# Mutating a nanobody against a Marinilabiliaceae polyketide cyclase family protein

The nanobody covered a largely hydrophobic surface of helices, strands and loops on its target, a Marinilabiliaceae protein annotated as "polyketide cyclase / dehydrase and lipid transport".

Target sequence, possibly a single domain: MTRFESEIKDVNQPASAIYQVLSNFDNFDHLLPEDKISNWQSFGDSCRFEVVGLGQFGLKIVNKDADKMVKYTADGSVPFNFFLWVQLKEIDSSTTKIKVTLDADLNPMLKMVASGPLKKFVGLLAEAIASHTY

Starting nanobody: QVQLQESGGGLVQAGGSLRLSCAASGSISSLAVIGWYRQAPGKLRELVAAITNDGDILYADSVKGRFTISRDNAKNTVYLQMNSLKAEDTAVYYCNALKRIFFFYRDYWGQGTQVTVSS

Predicted structure:
Amino acid sequence: MTRFESEIKDVNQPASAIYQVLSNFDNFDHLLPEDKISNWQSFGDSCRFEVVGLGQFGLKIVNKDADKMVKYTADGSVPFNFFLWVQLKEIDSSTTKIKVTLDADLNPMLKMVASGPLKKFVGLLAEAIASHTY
Amino acid sequence: QVQLQESGGGLVQAGGSLRLSCAASGSISSLAVIGWYRQAPGKLRELVAAITNDGDILYADSVKGRFTISRDNAKNTVYLQMNSLKAEDTAVYYCNALKRIFFFYRDYWGQGTQVTVSS
């Protein structure tokens, strides 16, 4: 697996507020790029949506550690197997540090081209979590 | 949808040469990387060579110095020139391409072309 990590981000929220959003796709409002997805459907621990040019895609939660971590993988067909997780470390009652990590099972051709885009994706997701309205 | 069509396979004597072609139904400049995999009977599929849109090239160690990958954007075609062929090069050769979709990739596969190297 090839690993991509975001920078650590400060979020002006308690870890519980962030965890409630990340741990339930019913609360996952607008964390994904709205101009690139459509037909969002949530089933709590899983979701489905369409990505322009890629087709139907889904995510599911595979691990929850309350107020500390949520881990995701694909639900359905994917170009590569992956795990995506967010770690939370509450600093005080109003501030939490987060980090987004992606482990991707990249074949040799994907490795030639995917590192830049995937690192950017991980960074953008971390920024979206930090700037989300809780 | 991108369609990939291989051609140029066949029977060749050891030490000989073949040139494989992979023709794409659309512009190959929209594909981030195009390459060749091969699979011999009872073996796992393995990468042979790949070329990115920016011109970066990767070869498997087993074919370095013998095979050359190239692209012709005007013809929407990628070529694999195979020289100094050996019996162990006998396989079905598949064209594979990756198209970038935002931060991710969609892959496309050809149907394959048989290469048989006789001693």
């Amino acid at each position: 697996m090839t690993r991509f990590e975001s920078e650590i981000k400060d979020v002006n929220q308690p870890a519980s507020a962030i965890y409630q959003v990340l741990s339930n796709f019913d609360n996952f409002d607008h964390l994904l790029p709205e101009d690139k997805i459509s037909n969002w459907q949530s089933f709590g621990d899983s979701c489905r949506f369409e990505v322009v040019g890629l087709g139907q895609f889904g995510l599911k939660i595979v691990n929850k550690d309350a107020d500390k971590m949520v881990k995701y993988t694909a639900d359905g067909s994917v170009p590569f197997n992956f795990f995506l997780w967010v770690q939370l470390k509450e600093i005080d009652s109003s501030t939490t540090k987060i980090k987004v990590t992606l482990d991707a099972d990249l074949n040799p051709m994907l490795k030639m081209v995917a590192s830049g885009p995937l690192k950017k994706f991980v960074g953008l997701l971390a920024e979206a979590i930090a700037s989300h309205t809780y | 949808q991108v369609q990939l069509q291989e051609s140029g396979g066949g029977l060749v004597q050891a030490g000989g040469s073949l040139r494989l072609s992979c023709a794409a139904s659309g512009s190959i400049s929209s594909l981030a990387v195009i390459g060749w995999y091969r699979q011999a009977p009872g073996k796992l599929r393995e990468l042979v060579a790949a070329i990115t849109n920016d011109g970066d090239i990767l070869y498997a160690d087993s074919v370095k110095g013998r095979f050359t990958i190239s692209r012709d954007n005007a013809k929407n075609t990628v070529y694999l020139q195979m020289n100094s062929l050996k019996a162990e090069d006998t396989a079905v050769y598949y064209c594979n391409a990756l198209k970038r979709i935002f931060f991710f990739y969609r892959d496309y596969w050809g149907q394959g072309t048989q290469v048989t190297v006789s001693s």

Residues are numbered sequentially along each chain, not by an antibody scheme. Every verdict on binding came from evaluating predicted structures, and nothing was measured.

## Ile101→Val/Phe103→Lys

In the binder's CDR3, Ile101 touched target Gly53 and Leu54, while Phe103 lay against Pro117, Lys120, Phe121 and Leu124. The modelled interface deteriorated sharply, and no reliable pose emerged. A charge on that mostly hydrophobic helix was a plausible cause, though the shorter valine may have contributed.

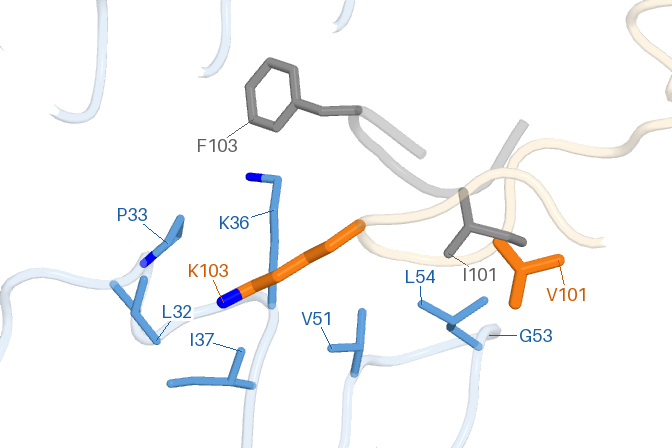
Ile101→Val/Phe103→Lys overlaid on the starting pose near target Lys36, Val51 and Leu54, with old side chains gray, new ones orange and target residues blue. These views use one predicted model apiece and draw its polar contacts as dashes; only those that persist from model to model count as bonds in the text.

## Phe102→Arg/Phe104→Tyr

Binder Phe102 contacted target Lys36, Val51 and Val52; its neighbour Phe104 met Phe80, Leu118 and Phe121. This mutant was predicted to bind more weakly. The arginine sat near the like-charged Lys36, and the tyrosine moved to target Phe57 and Pro79. Repulsion or displaced packing could explain the loss.

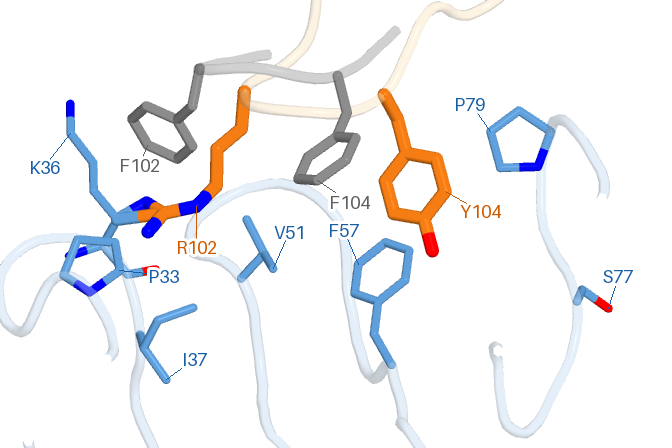
Phe102→Arg/Phe104→Tyr near target Lys36, Val51, Phe57 and Pro79.

## Phe102→Ile/Tyr105→Met

Phe102 was replaced again, alongside CDR3 Tyr105, which covered target Leu110, Val113 and Ala114 and hydrogen-bonded to the Val113 backbone. Predicted binding fell steeply. Without a trustworthy pose, the cost of losing either ring remained unclear.

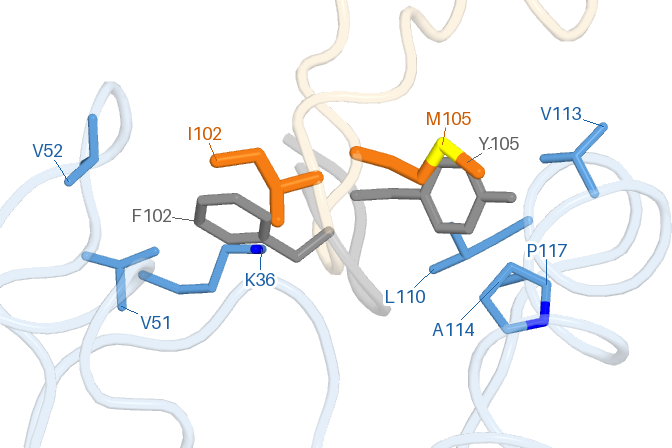
Phe102→Ile/Tyr105→Met near target Lys36, Val52, Leu110 and Val113.

## Asp56→Arg/Tyr105→Phe

Asp56 in CDR2 only grazed target Met112, while Tyr105 held its helix contacts. The modelled interface improved, making this the best design so far. Arg56 hydrogen-bonded to the Met112 backbone, and Phe105 gave up the tyrosine's hydrogen bond but extended its packing to Pro117. Arginine's reach, a more hydrophobic ring, or both may have helped.

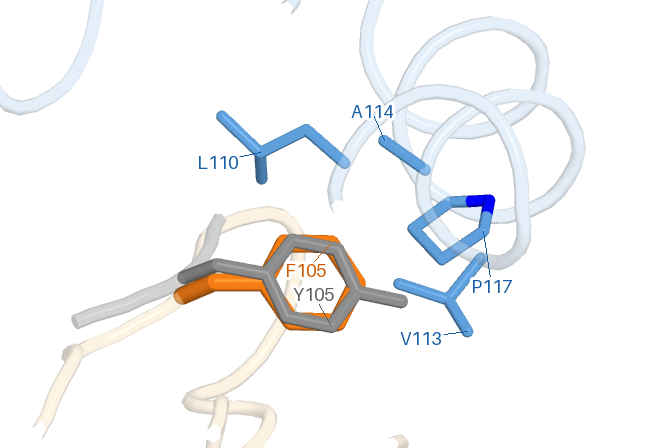
Tyr105→Phe against target Leu110, Val113, Ala114 and Pro117.

## Arg100→Pro/Phe102→Asp

In CDR3, Arg100 rested on target Pro117, and Phe102 on Lys36, Val51 and Val52. Predicted binding hardly changed, so neither mutation was kept. The proline made no lasting contact, while the aspartate formed a salt bridge with Lys36 that perhaps offset the lost packing.

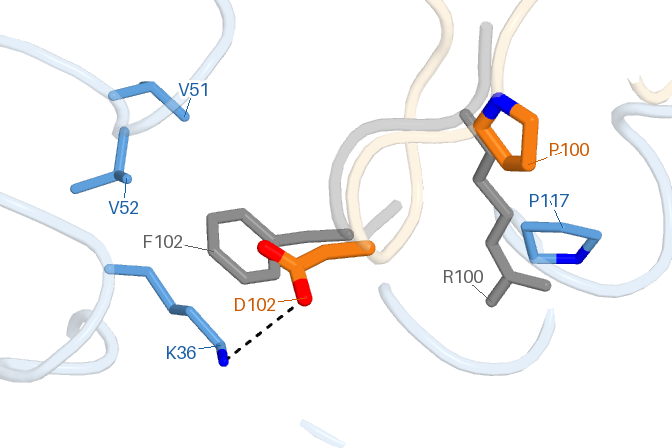
Arg100→Pro/Phe102→Asp near target Lys36, Val51, Val52 and Pro117.

## Ile57→Phe/Phe103→Ile

Ile57 in CDR2 skimmed target Met112; Phe103 now touched Lys36 as well as its helix patch. The modelled interface held level, and the pair was dropped. The new ring at 57 stayed peripheral. Ile103 settled on target Leu118 and Phe121, displacing binder Phe104, which suggested that another hydrophobic side chain could serve here.

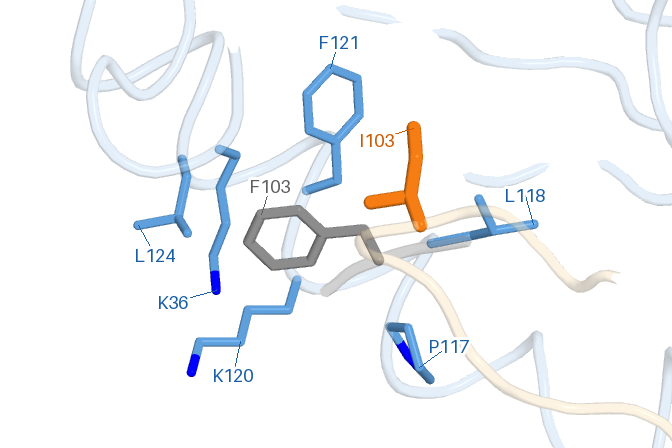
Phe103→Ile near target Pro117, Leu118, Phe121 and Leu124.

## Ala32→Ser

Ala32 in CDR1 had come to rest on target Val113. Serine made no appreciable difference to predicted binding and was not retained. It kept that contact, apparently finding no use for its hydroxyl.

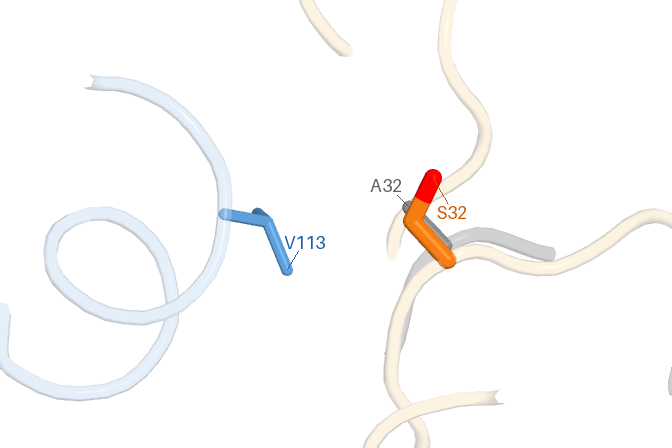
Ala32→Ser beside target Val113.

## Phe103→Ser/Phe104→Met

These adjacent binder rings together covered target Phe80, Pro117, Leu118, Phe121 and Leu124. The mutant was predicted to bind much more weakly. Ser103 had no steady partner, and Met104 shifted to target Phe57 and Pro79. Uncovering the hydrophobic helix face was the likely cost.

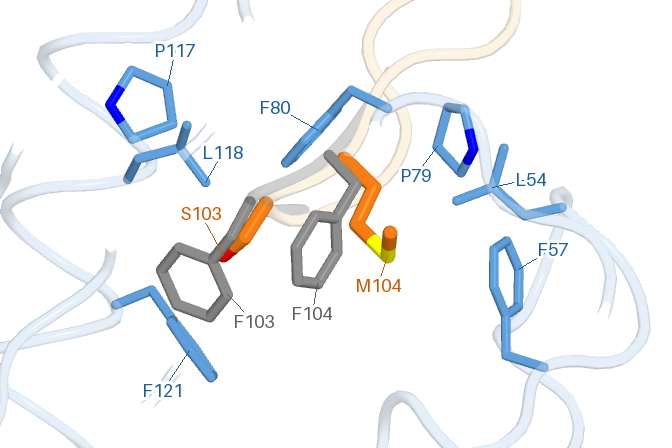
Phe103→Ser/Phe104→Met near target Phe57, Pro79, Leu118 and Phe121.

## Val33→Trp/Arg100→Trp

Val33 in CDR1 sat on target Met109 and Val113, and Arg100 on Pro117. With both tryptophans, the modelled interface deteriorated. Those contacts survived and Trp33 added Leu110, but the pose shifted and binder Arg56 lost its hydrogen bond. The added bulk probably disturbed the fit.

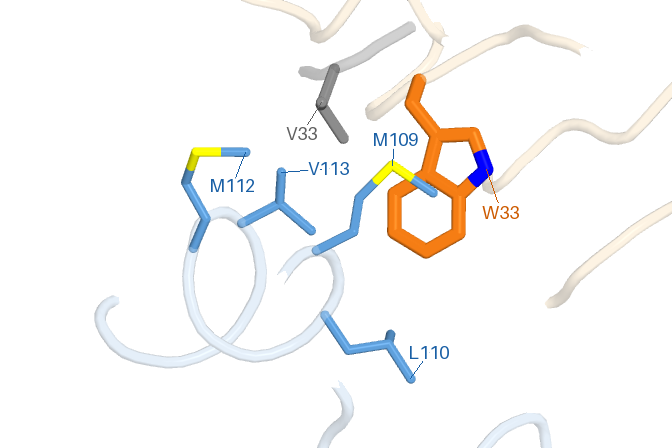
Val33→Trp against target Met109, Leu110, Met112 and Val113.

## Leu98→Met

Near the start of CDR3, Leu98 touched target Met109 and Leu110. Methionine was predicted to bind more tightly and joined the best design so far. It retained only Leu110, but binder Lys99 gained a hydrogen bond to the Gly53 backbone and packed against Leu54, while binder Thr52 reached Val113. The benefit seemed indirect, perhaps from the loop resettling.

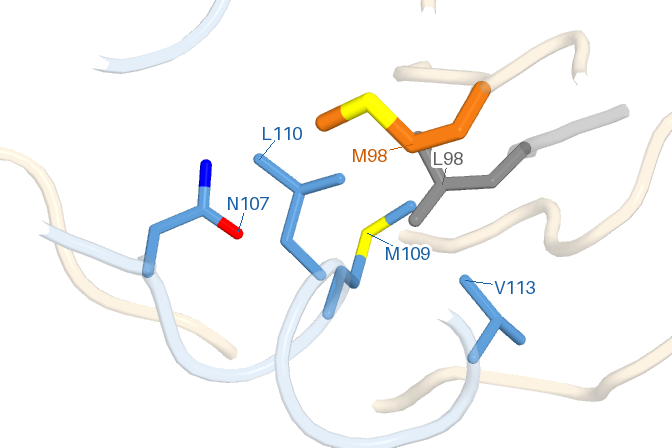
Leu98→Met near target Asn107, Met109 and Leu110.

## Met98→Tyr/Phe102→Gly

Binder Met98 lay on target Leu110, and Phe102 by now on Pro33 and Lys36. The modelled interface improved, and both mutations were carried forward. Tyr98 spanned target Pro79, Met109 and Leu110 and hydrogen-bonded to Asn107. Gly102 made little contact, but the binder's Phe103 backbone bonded to target Glu34. Tyrosine plausibly suited a partly polar site and glycine may have eased the turn, though their effects were not separated.

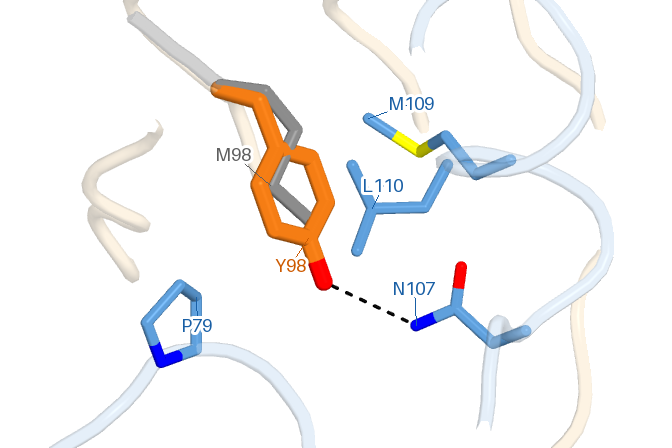
Met98→Tyr among target Pro79, Asn107, Met109 and Leu110.

## Gly102→Arg

Binder Gly102 only brushed target Glu34 and Pro117. Predicted binding stayed about the same with arginine, so glycine remained. Arg102 formed a salt bridge with target Asp35, but the backbone bond to Glu34 disappeared, possibly an even trade. Here it faced acidic residues, whereas the earlier Arg102 had met Lys36.

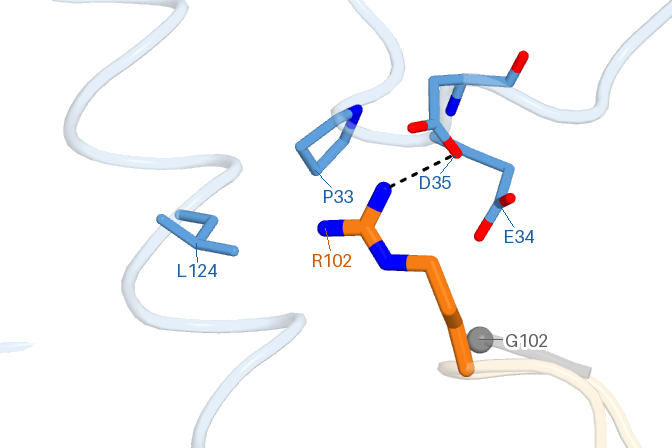
Gly102→Arg near target Pro33, Glu34 and Asp35.

## Gly35→Asn/Leu58→Val

Gly35 in CDR1 scarcely reached target Met109; Leu58 in CDR2 covered Pro108 and Met112. Weaker binding was predicted for this pair. Asn35 added little, Val58 switched to Met109, and binder Val33 and Asn96 lost that methionine, while Arg56 lost its hydrogen bond. Either mutation could have unsettled the grip on this helix.

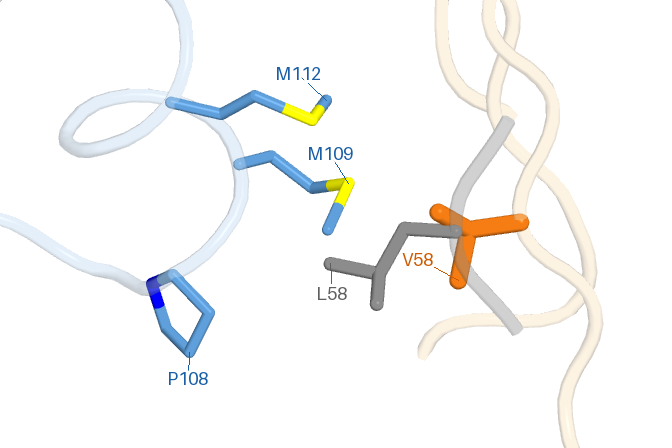
Leu58→Val near target Pro108, Met109 and Met112.

## Ala50→Ser

Ala50 in CDR2 touched target Met109. The modelled interface was essentially unchanged, and alanine stayed. Serine kept the contact, suggesting that either small side chain fitted.

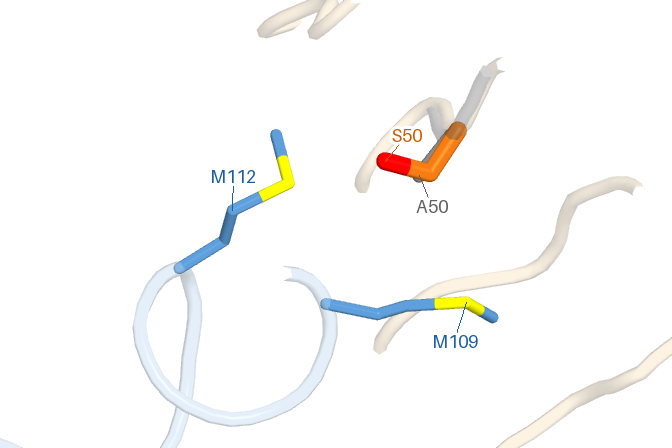
Ala50→Ser beside target Met109 and Met112.

## Gly102→Ser/Arg106→Glu

Gly102 had only glancing contacts, whereas CDR3 Arg106 hydrogen-bonded to the backbones of target Leu54, Gln56 and Ser77 and packed against Leu54 and Phe57. Predicted binding was comparable, and the mutant was set aside. Ser102 bonded to target Glu34 in place of the Phe103 backbone, while Glu106 kept only Leu54. The contacts did not explain why losing so much cost so little.

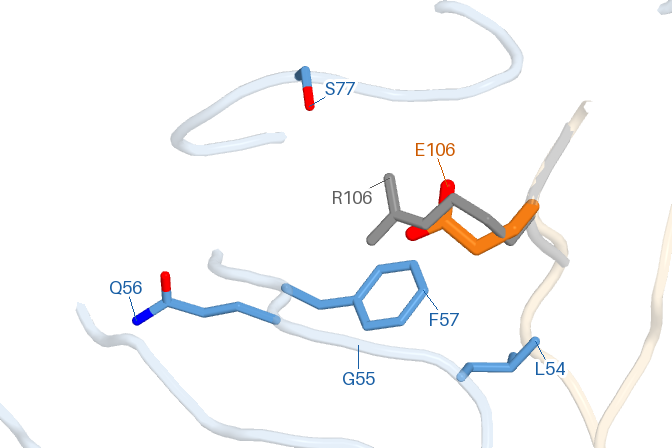
Arg106→Glu near target Leu54, Gln56, Phe57 and Ser77.

## Thr52→Val

Thr52 in CDR2 lay against target Met112 and Val113. Valine left the modelled interface much as before and was not adopted. It kept both contacts, so shape probably mattered more than the hydroxyl.

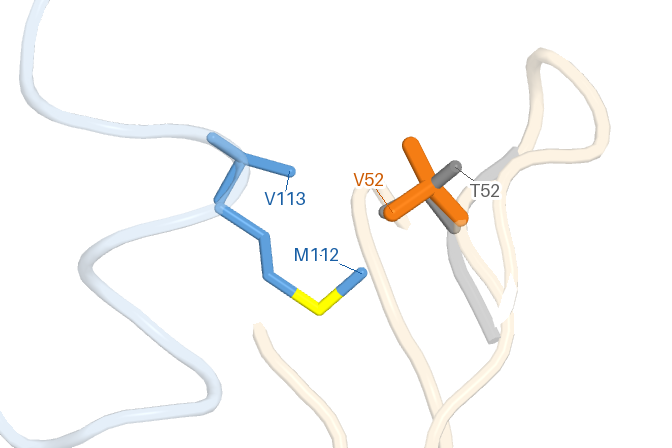
Thr52→Val against target Met112 and Val113.

## The overall best design

The best design carried Asp56→Arg/Leu98→Tyr/Phe102→Gly/Tyr105→Phe. It had a confidently modelled interface and was predicted to bind far more tightly than the starting nanobody.

Final sequence: QVQLQESGGGLVQAGGSLRLSCAASGSISSLAVIGWYRQAPGKLRELVAAITNDGRILYADSVKGRFTISRDNAKNTVYLQMNSLKAEDTAVYYCNAYKRIGFFFRDYWGQGTQVTVSS

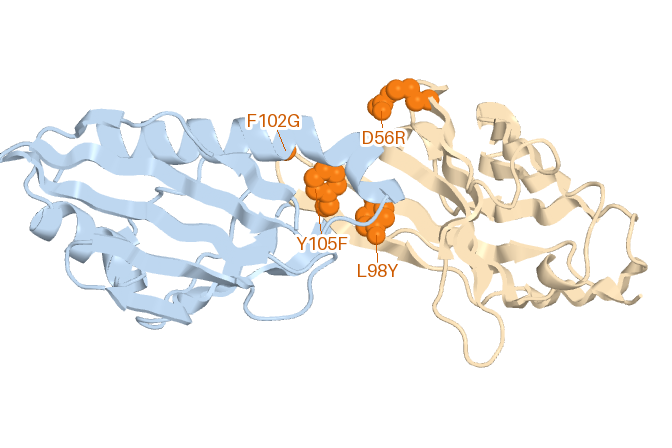
The whole final complex, with the target pale blue, the binder pale orange and side chains differing from the start as orange spheres.

## What the target wants

The predictions favored close hydrophobic cover of the target's helical stretch from Pro108 to Leu124. Binder Val33, Leu58 and Phe105 covered its first part, and Phe103 the remainder. Binder Ile101 and Phe104 ended up against the strand region around target Val51. Modest side chains suited binder positions 32, 50 and 52.

The favored design also had polar groups at the rim: Tyr98 joined packing with a hydrogen bond to target Asn107, and Arg56 reached the Met112 backbone. Both arrived with a second mutation, so their individual worth remained uncertain. Position 102 accepted glycine, serine or charges facing an opposite charge, and Arg106 appeared replaceable despite its hydrogen bonds.

On the evidence of paired mutations, the predictions disfavored lysine or serine at 103, tyrosine or methionine at 104, methionine at 105, a positive charge beside target Lys36, and added bulk or shortened packing around target Met109 and Met112.